The target was an ArsR family transcriptional regulator from Roseospira.

Target sequence: MIDAKDAKEVAAQEQRLLILRALMDTPAREMNDGMARTALDFRGHRLGIDRVRILLSWLRDARCVEIEDLGQYWVARLTPLGAEVVRAQTVLPGVAHPQDVR

Starting antibody Fv, with heavy (H:) and light (L:) chains each numbered sequentially: VH: QVQLKESGPGLVAPSQSLSITCTVSGFSLTSHAVHWVRQPPGKGLEWLGMMTTIDIPFYNSALKSRLSISKDNSKSQVFLKMNSLQTDDTAMYYCASETEKIPHVLTYWGQGTSVTVSS VL: DIVMTQSPSSLAMSVGQKVTMNCKSSQSLYSSSNKRNYLAWYQQKPGQSPKLLIYFASKRASGVPDRFIGSGSGTDFTLTISSVEAEDLADYFCQQSYKVQSTFGGGTKVEIK

Nothing was measured: the structures were predicted, and every statement about binding was inferred from them.

Mutant 1 combined H:Ala33Asp, H:Pro103Arg and L:Asn34Leu, and predicted binding improved over the starting design. In CDR-H1, alanine had only grazed target Arg63 (target residues carry no prefix), whereas aspartate formed a salt bridge with it. H:Arg103 brought a like charge near that arginine, and L:Leu34 lay against Glu66 and Arg77 as asparagine had. L:Arg36 lost its salt bridge to Glu66, and L:Lys35 no longer sat near Arg77. The new charge pair was the likeliest source of the gain, and mutant 1 became the running best.

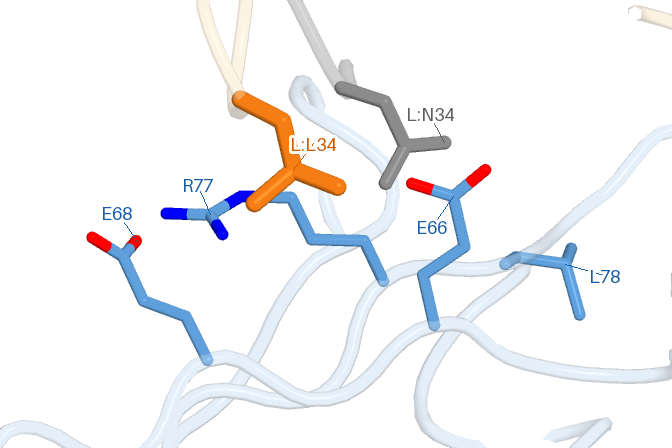
L:Asn34Leu beside Glu66 and Arg77, with the old side chain gray, the new one orange and target residues blue. These views use one predicted model apiece and draw its polar contacts as dashes; the discussion ignores those that don't recur across predictions.

Mutant 2, with H:Ile54Lys and H:Ile56Tyr in CDR-H2, was far less likely to bind, by the model. Lysine formed a salt bridge with Asp61 and still met Trp58, but lost Ala62. Tyrosine kept Leu92 and exchanged Trp58 for Pro93. This largely nonpolar patch appeared to suit the isoleucines better than a charged or bulky replacement.

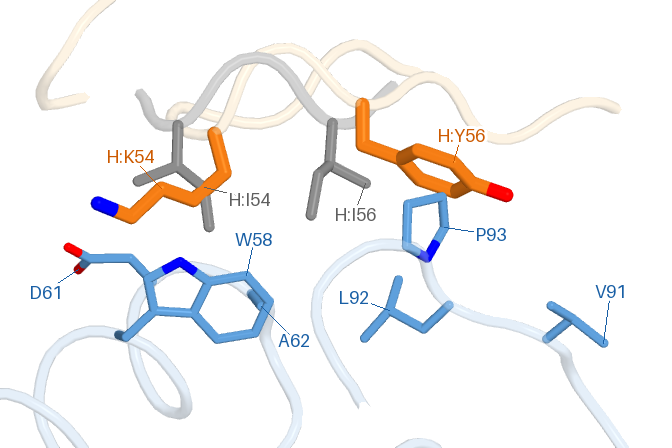
H:Ile54Lys and H:Ile56Tyr with Trp58, Asp61, Ala62, Leu92 and Pro93.

Mutant 3 introduced H:His104Gly and L:Ser33Asn, for a predicted gain. Glycine gave up the histidine's hydrogen bond to Arg63. In CDR-L1, the serine's backbone hydrogen bond to Arg77 was replaced by asparagine contacts with Arg29 and the Leu78 backbone. L:Arg36 regained Glu66, and L:Tyr38 reached Pro80. Removing bulk from CDR-H3 may have let the light chain settle differently. Both substitutions entered the running best.

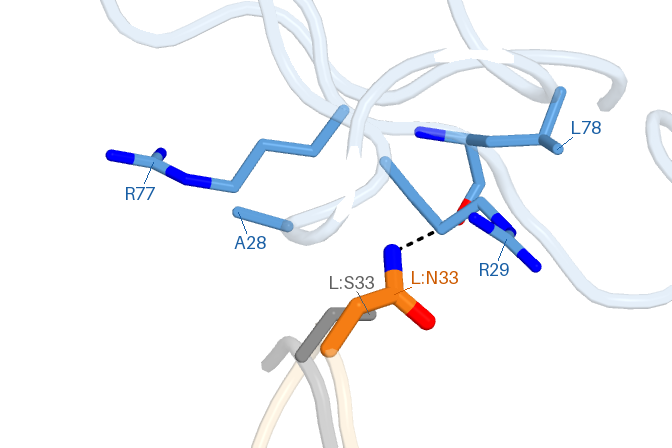
L:Ser33Asn near Arg29, Arg77 and Leu78, with the old binder superposed on the new pose.

Mutant 4 carried H:His32Arg, H:Glu100Pro and L:Asn33Ser, and left predicted binding essentially unchanged. Neither heavy-chain position engaged the target consistently, before or after. Serine reproduced the asparagine's contacts with Arg29 and Leu78, suggesting that either small polar residue could serve. H:Ile56 lost Leu92, and mutant 3 remained the running best.

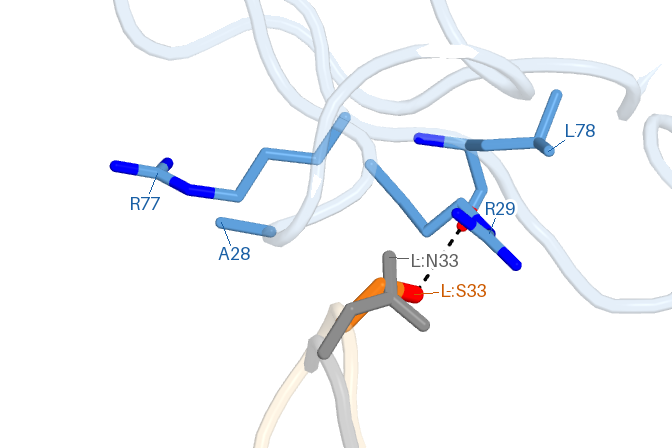
L:Asn33Ser with Ala28, Arg29, Arg77 and Leu78.

In mutant 5, H:Gly104Asp and L:Leu34Phe were predicted to destabilize the complex strongly. Aspartate added a salt bridge to Arg63, and phenylalanine retained the leucine's contacts with Glu66 and Arg77. However, L:Asn33 lost Arg29 and Leu78, and L:Tyr38 left Pro80. The larger side chains may have displaced CDR-L1, at a cost the extra charge pair did not repay.

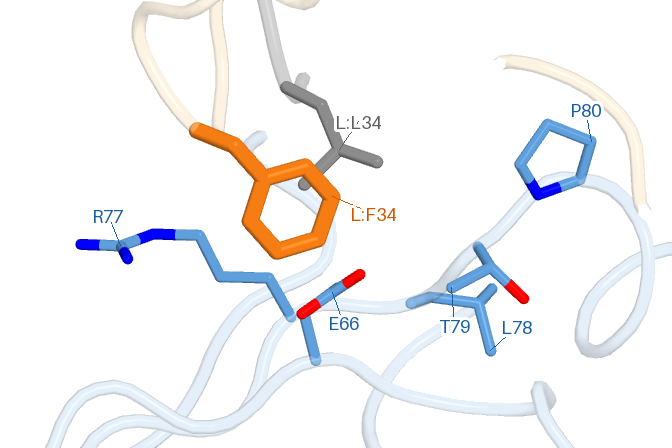
L:Leu34Phe with Glu66, Arg77 and Pro80.

Mutant 6 combined H:Glu98Trp, L:Arg36Tyr and L:Tyr98Trp, giving a large predicted loss. The original residues had formed salt bridges with Arg63 and Glu66 and rested against Pro80, respectively. The mutant could not be placed reliably, so its contacts were unknown. Replacing both charged partners with neutral aromatics was a plausible cause.

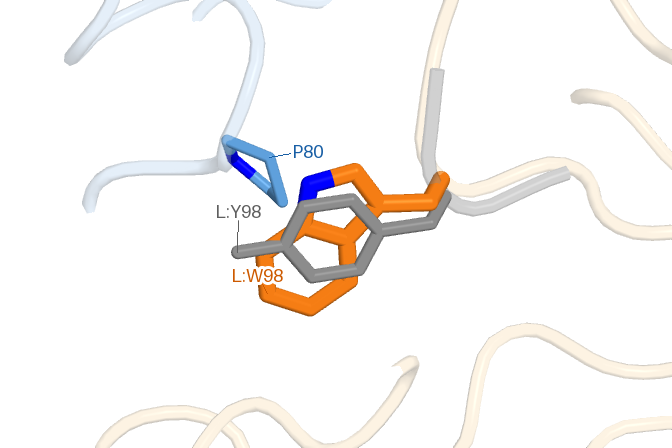
L:Tyr98Trp beside Pro80.

Mutant 7, carrying H:Asp33Leu and H:Arg103Lys, had sharply reduced predicted binding. The model again found no dependable binding mode. Leucine could not replace the aspartate's salt bridge to Arg63. Lysine kept the positive charge but lacked the guanidinium group of the arginine, which had hydrogen-bonded to the Arg60 backbone. Either change could have mattered.

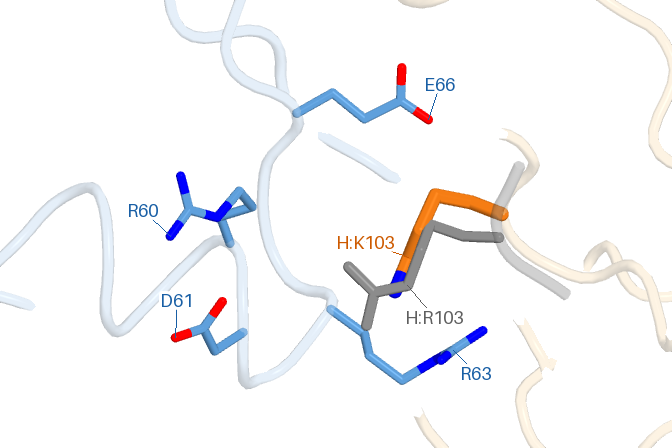
H:Arg103Lys near Arg60 and Arg63, with the mutant superposed on the earlier design's pose.

For mutant 8, H:Gly104Ser with L:Leu34Tyr, the predicted effect was strongly negative. Serine gained a hydrogen bond to Arg63 and tyrosine one to Glu66, but L:Asn33 moved from Arg29 and Leu78 to Arg77, and L:Arg36 lost its salt bridge. As in mutant 5, a side chain at H:104 together with an aromatic ring at L:34 seemed to disturb CDR-L1.

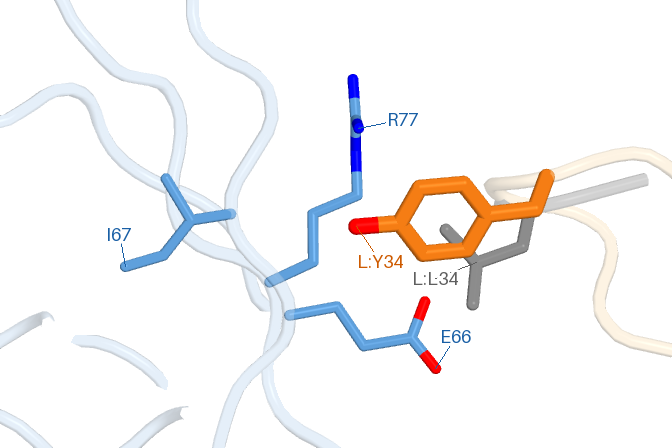
L:Leu34Tyr with Glu66 and Arg77, with the old binder superposed on the new pose.

Mutant 9 contained H:Asp33Ala, H:Lys101Asn and L:Asn33Ser, and was much less likely to bind, by the model. Alanine abolished the aspartate's salt bridge to Arg63, and H:Met50 also lost that residue, while H:Arg103 pressed against the like-charged Arg60 and Arg63. H:101 stayed clear of the target, and L:33 kept its contacts. The missing carboxylate was therefore the most probable cause, consistent with mutants 1 and 7.

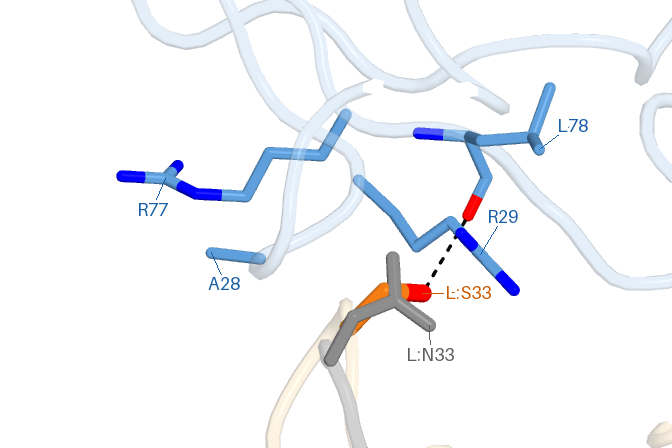
L:Asn33Ser beside Arg29 and Leu78.

Mutant 10 paired L:Asn33Ser with L:Tyr38Asn and was predicted to stabilize the complex. Serine preserved the Arg29 and Leu78 contacts, while L:Asn38 gave up the tyrosine's contact with Pro80 and made none of its own. Elsewhere, H:Thr52 reached Arg63, H:Arg103 reached Glu66, and L:Lys35 formed a salt bridge with Glu30. Removing the ring may have allowed a closer fit, although its effect was not isolated. Mutant 10 became the running best.

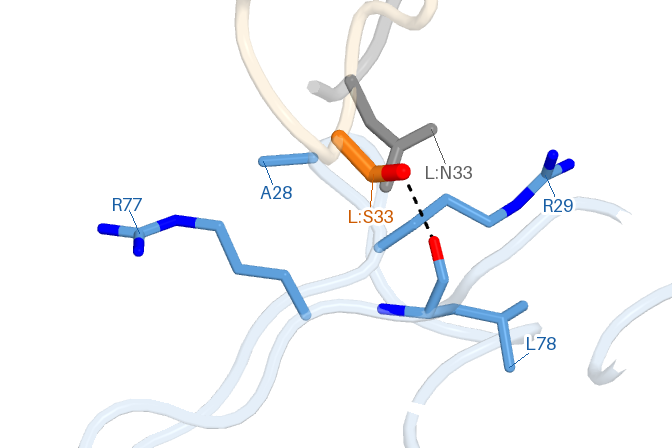
L:Asn33Ser among Ala28, Arg29, Arg77 and Leu78.

Mutant 11, with L:Ser33Thr and L:Tyr98Phe, gave a predicted loss. Threonine touched Arg29 and Arg77 but lacked the serine's hydrogen bond to the Leu78 backbone, perhaps because branching changed its orientation. In CDR-L3, phenylalanine still lay against Pro80. H:Arg103 lost Glu66, and L:Leu34 lost a contact with Thr79.

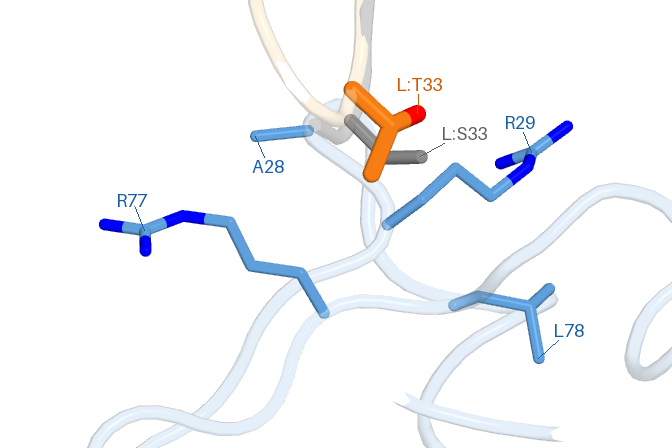
L:Ser33Thr with Arg29, Arg77 and Leu78.

In mutant 12, L:Ser33Arg and L:Tyr98Arg greatly reduced predicted binding. L:Arg33 left Arg29 and Leu78, lying against Val75 and Arg77 and forming salt bridges with Glu30 and Glu68. L:Arg98 traded Pro80 for a salt bridge with Glu66. H:Thr52 also lost Arg63. The long side chains found acidic partners, but apparently at the expense of close packing.

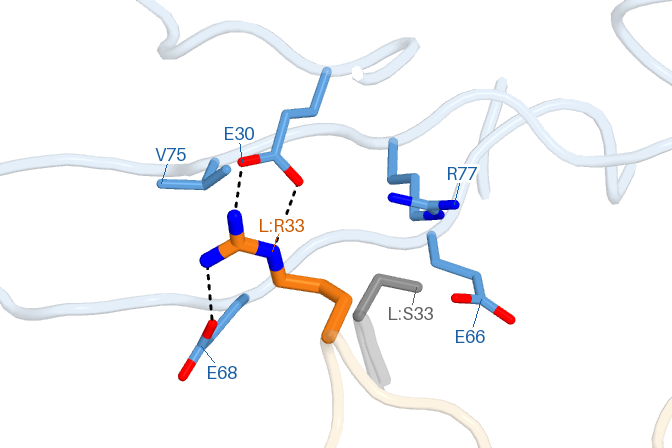
L:Ser33Arg with Glu30, Glu68, Val75 and Arg77, with the old binder superposed on the new pose.

Mutant 13 made the conservative substitutions H:Asp33Glu and H:Ile56Val, and the predicted effect was negative. Glutamate maintained the salt bridge to Arg63, but the shorter valine no longer reached Trp58 or Leu92. H:Phe58 also lost Leu92, and L:Val100 lost Leu81. The thinner hydrophobic contact seemed the likelier explanation.

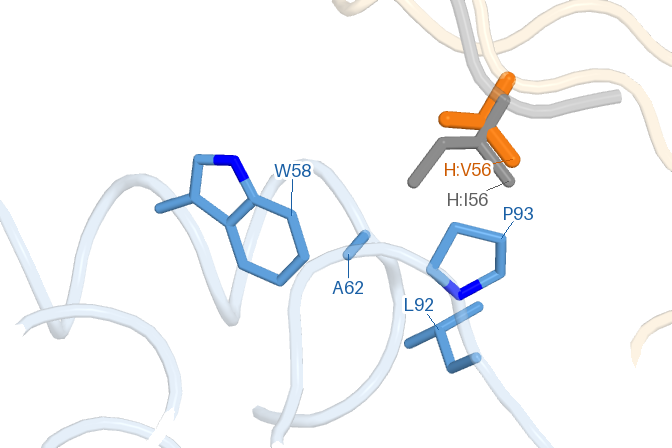
H:Ile56Val with Trp58, Ala62 and Leu92.

Mutant 14 introduced H:Arg103Glu and L:Lys35His, which were predicted to destabilize the complex markedly. Reversing the charge at H:103 turned a like-charge approach to Arg63 into a salt bridge, but created a new one-against-one repulsion with Glu66. Histidine only brushed Glu30 and Arg77, forfeiting the lysine's salt bridge to Glu30. Either cost may have outweighed the new pairing.

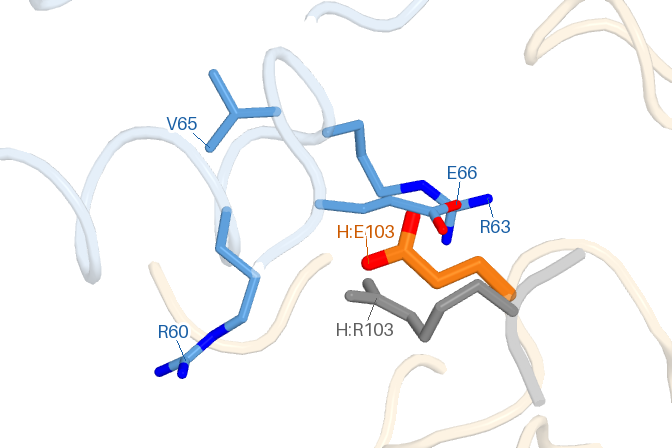
H:Arg103Glu with Arg60, Arg63 and Glu66.

Mutant 15, with H:Ile54Val and H:Glu98Lys, showed a large predicted loss. Valine kept the isoleucine's contacts with Trp58, Asp61 and Ala62. Lysine, unlike the glutamate it replaced, did not engage Arg63, and H:Met50 and H:Thr52 lost that residue too. This pointed to the charge reversal, in agreement with mutant 6.

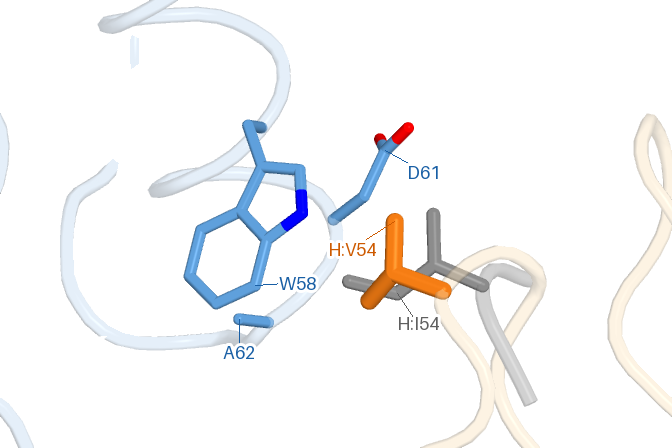
H:Ile54Val with Trp58, Asp61 and Ala62.

Mutant 16 combined H:Thr52Glu, L:Tyr98Trp and L:Val100Asp, and was far less likely to bind, by the model. Threonine and valine had both lain against Arg63, with valine also touching Leu81, and tyrosine had covered Pro80. No trustworthy complex was obtained. The added acids may have crowded the carboxylates already around Arg63, and aspartate would be a poor partner for Leu81.

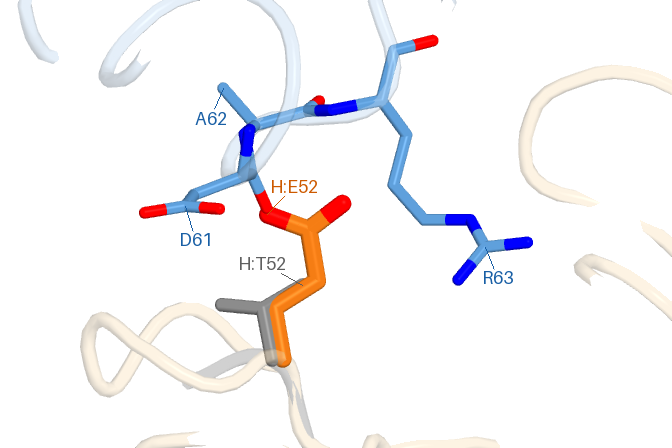
H:Thr52Glu near Asp61, Ala62 and Arg63, with the mutant superposed on the earlier design's pose.

For mutant 17, carrying H:Ile54Thr and L:Lys99Asn, predicted binding fell steeply. Threonine retained Asp61 but lost Trp58 and Ala62. L:99 was marginal in both forms, skimming Glu84 as lysine and Pro80 as asparagine. L:Ser33 lost Arg29, and L:Val100 lost Arg63. A smaller, polar residue at H:54 probably covered the nonpolar patch too poorly.

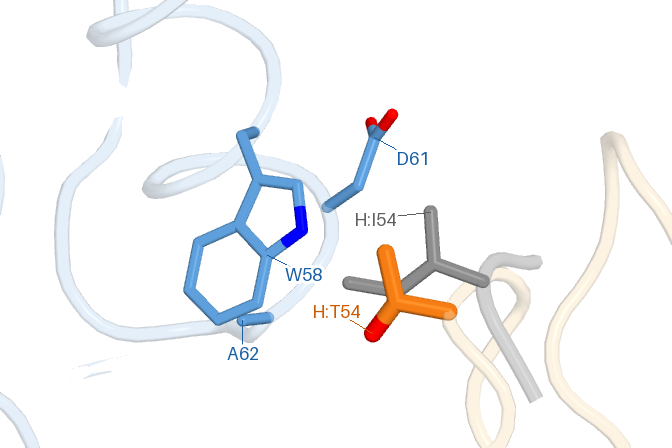
H:Ile54Thr beside Trp58, Asp61 and Ala62.

Mutant 18 carried H:Ile54Tyr and H:Arg103Gln, with a strongly negative predicted effect. Tyrosine kept Trp58, reached Ser57 and made a backbone hydrogen bond to Asp61, but lost Ala62. Glutamine lay against Arg63 and bonded to the Arg60 backbone instead of touching Glu66. H:Thr52 switched from Arg63 to Asp61, and H:Asp33 came near the like-charged Asp61. This apparent shift of the heavy chain may have cost more than the new hydrogen bonds supplied.

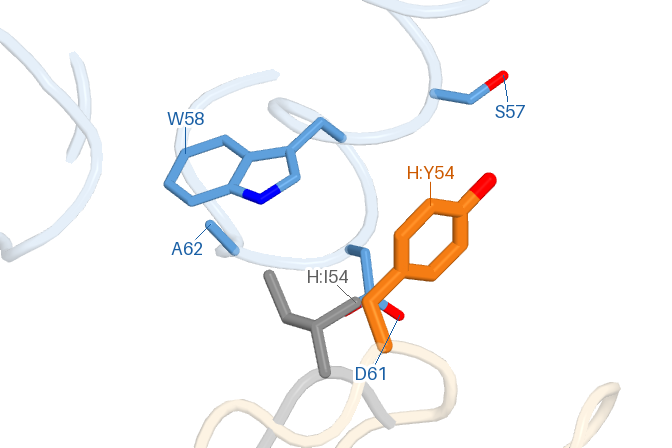
H:Ile54Tyr with Ser57, Trp58, Asp61 and Ala62.

Mutant 10 was the best design overall, with a confidently modelled interface and predicted binding far above that of the start. It carried H:Ala33Asp, H:Pro103Arg, H:His104Gly, L:Asn34Leu and L:Tyr38Asn, while L:33 had returned to serine.

Final sequence: VH: QVQLKESGPGLVAPSQSLSITCTVSGFSLTSHDVHWVRQPPGKGLEWLGMMTTIDIPFYNSALKSRLSISKDNSKSQVFLKMNSLQTDDTAMYYCASETEKIRGVLTYWGQGTSVTVSS VL: DIVMTQSPSSLAMSVGQKVTMNCKSSQSLYSSSLKRNNLAWYQQKPGQSPKLLIYFASKRASGVPDRFIGSGSGTDFTLTISSVEAEDLADYFCQQSYKVQSTFGGGTKVEIK

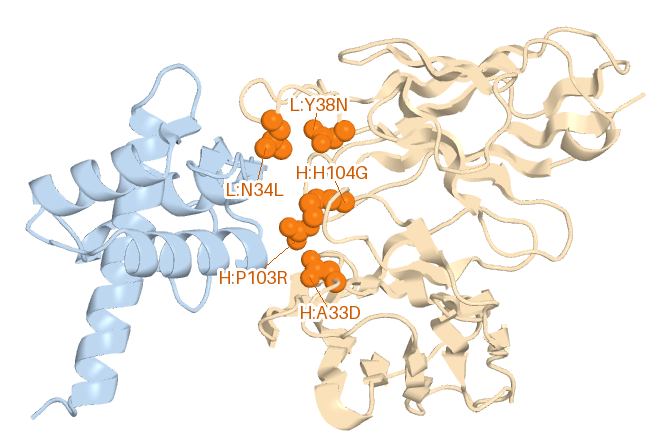
The final complex, with the target pale blue, the binder pale orange and side chains differing from the start as orange spheres.

Because substitutions were always made in groups, preferences at single positions remained inferences. The predictions favored an interface centered on target Arg63, paired with acids at H:33 and H:98 and flanked by uncharged H:Met50, H:Thr52 and L:Val100. The surface formed by Trp58, Ala62, Leu81 and Leu92 was best matched by isoleucines at H:54 and H:56, together with H:Phe58. In the light chain, the model preferred a small, unbranched polar residue at L:33 for the Leu78 backbone, leucine at L:34, basic residues at L:35 and L:36 for Glu30 and Glu66, and an aromatic ring at L:98 against Pro80. Arginine at H:103 was favored despite its nearness to Arg63, as was reduced bulk at H:104 and L:38.

The predictions argued against removing either acid at Arg63 or adding more around it, making H:54 polar or bulky, shortening H:56, and placing aromatics at L:34. New salt bridges and hydrogen bonds repeatedly failed to improve predicted binding when existing contacts were lost in making them.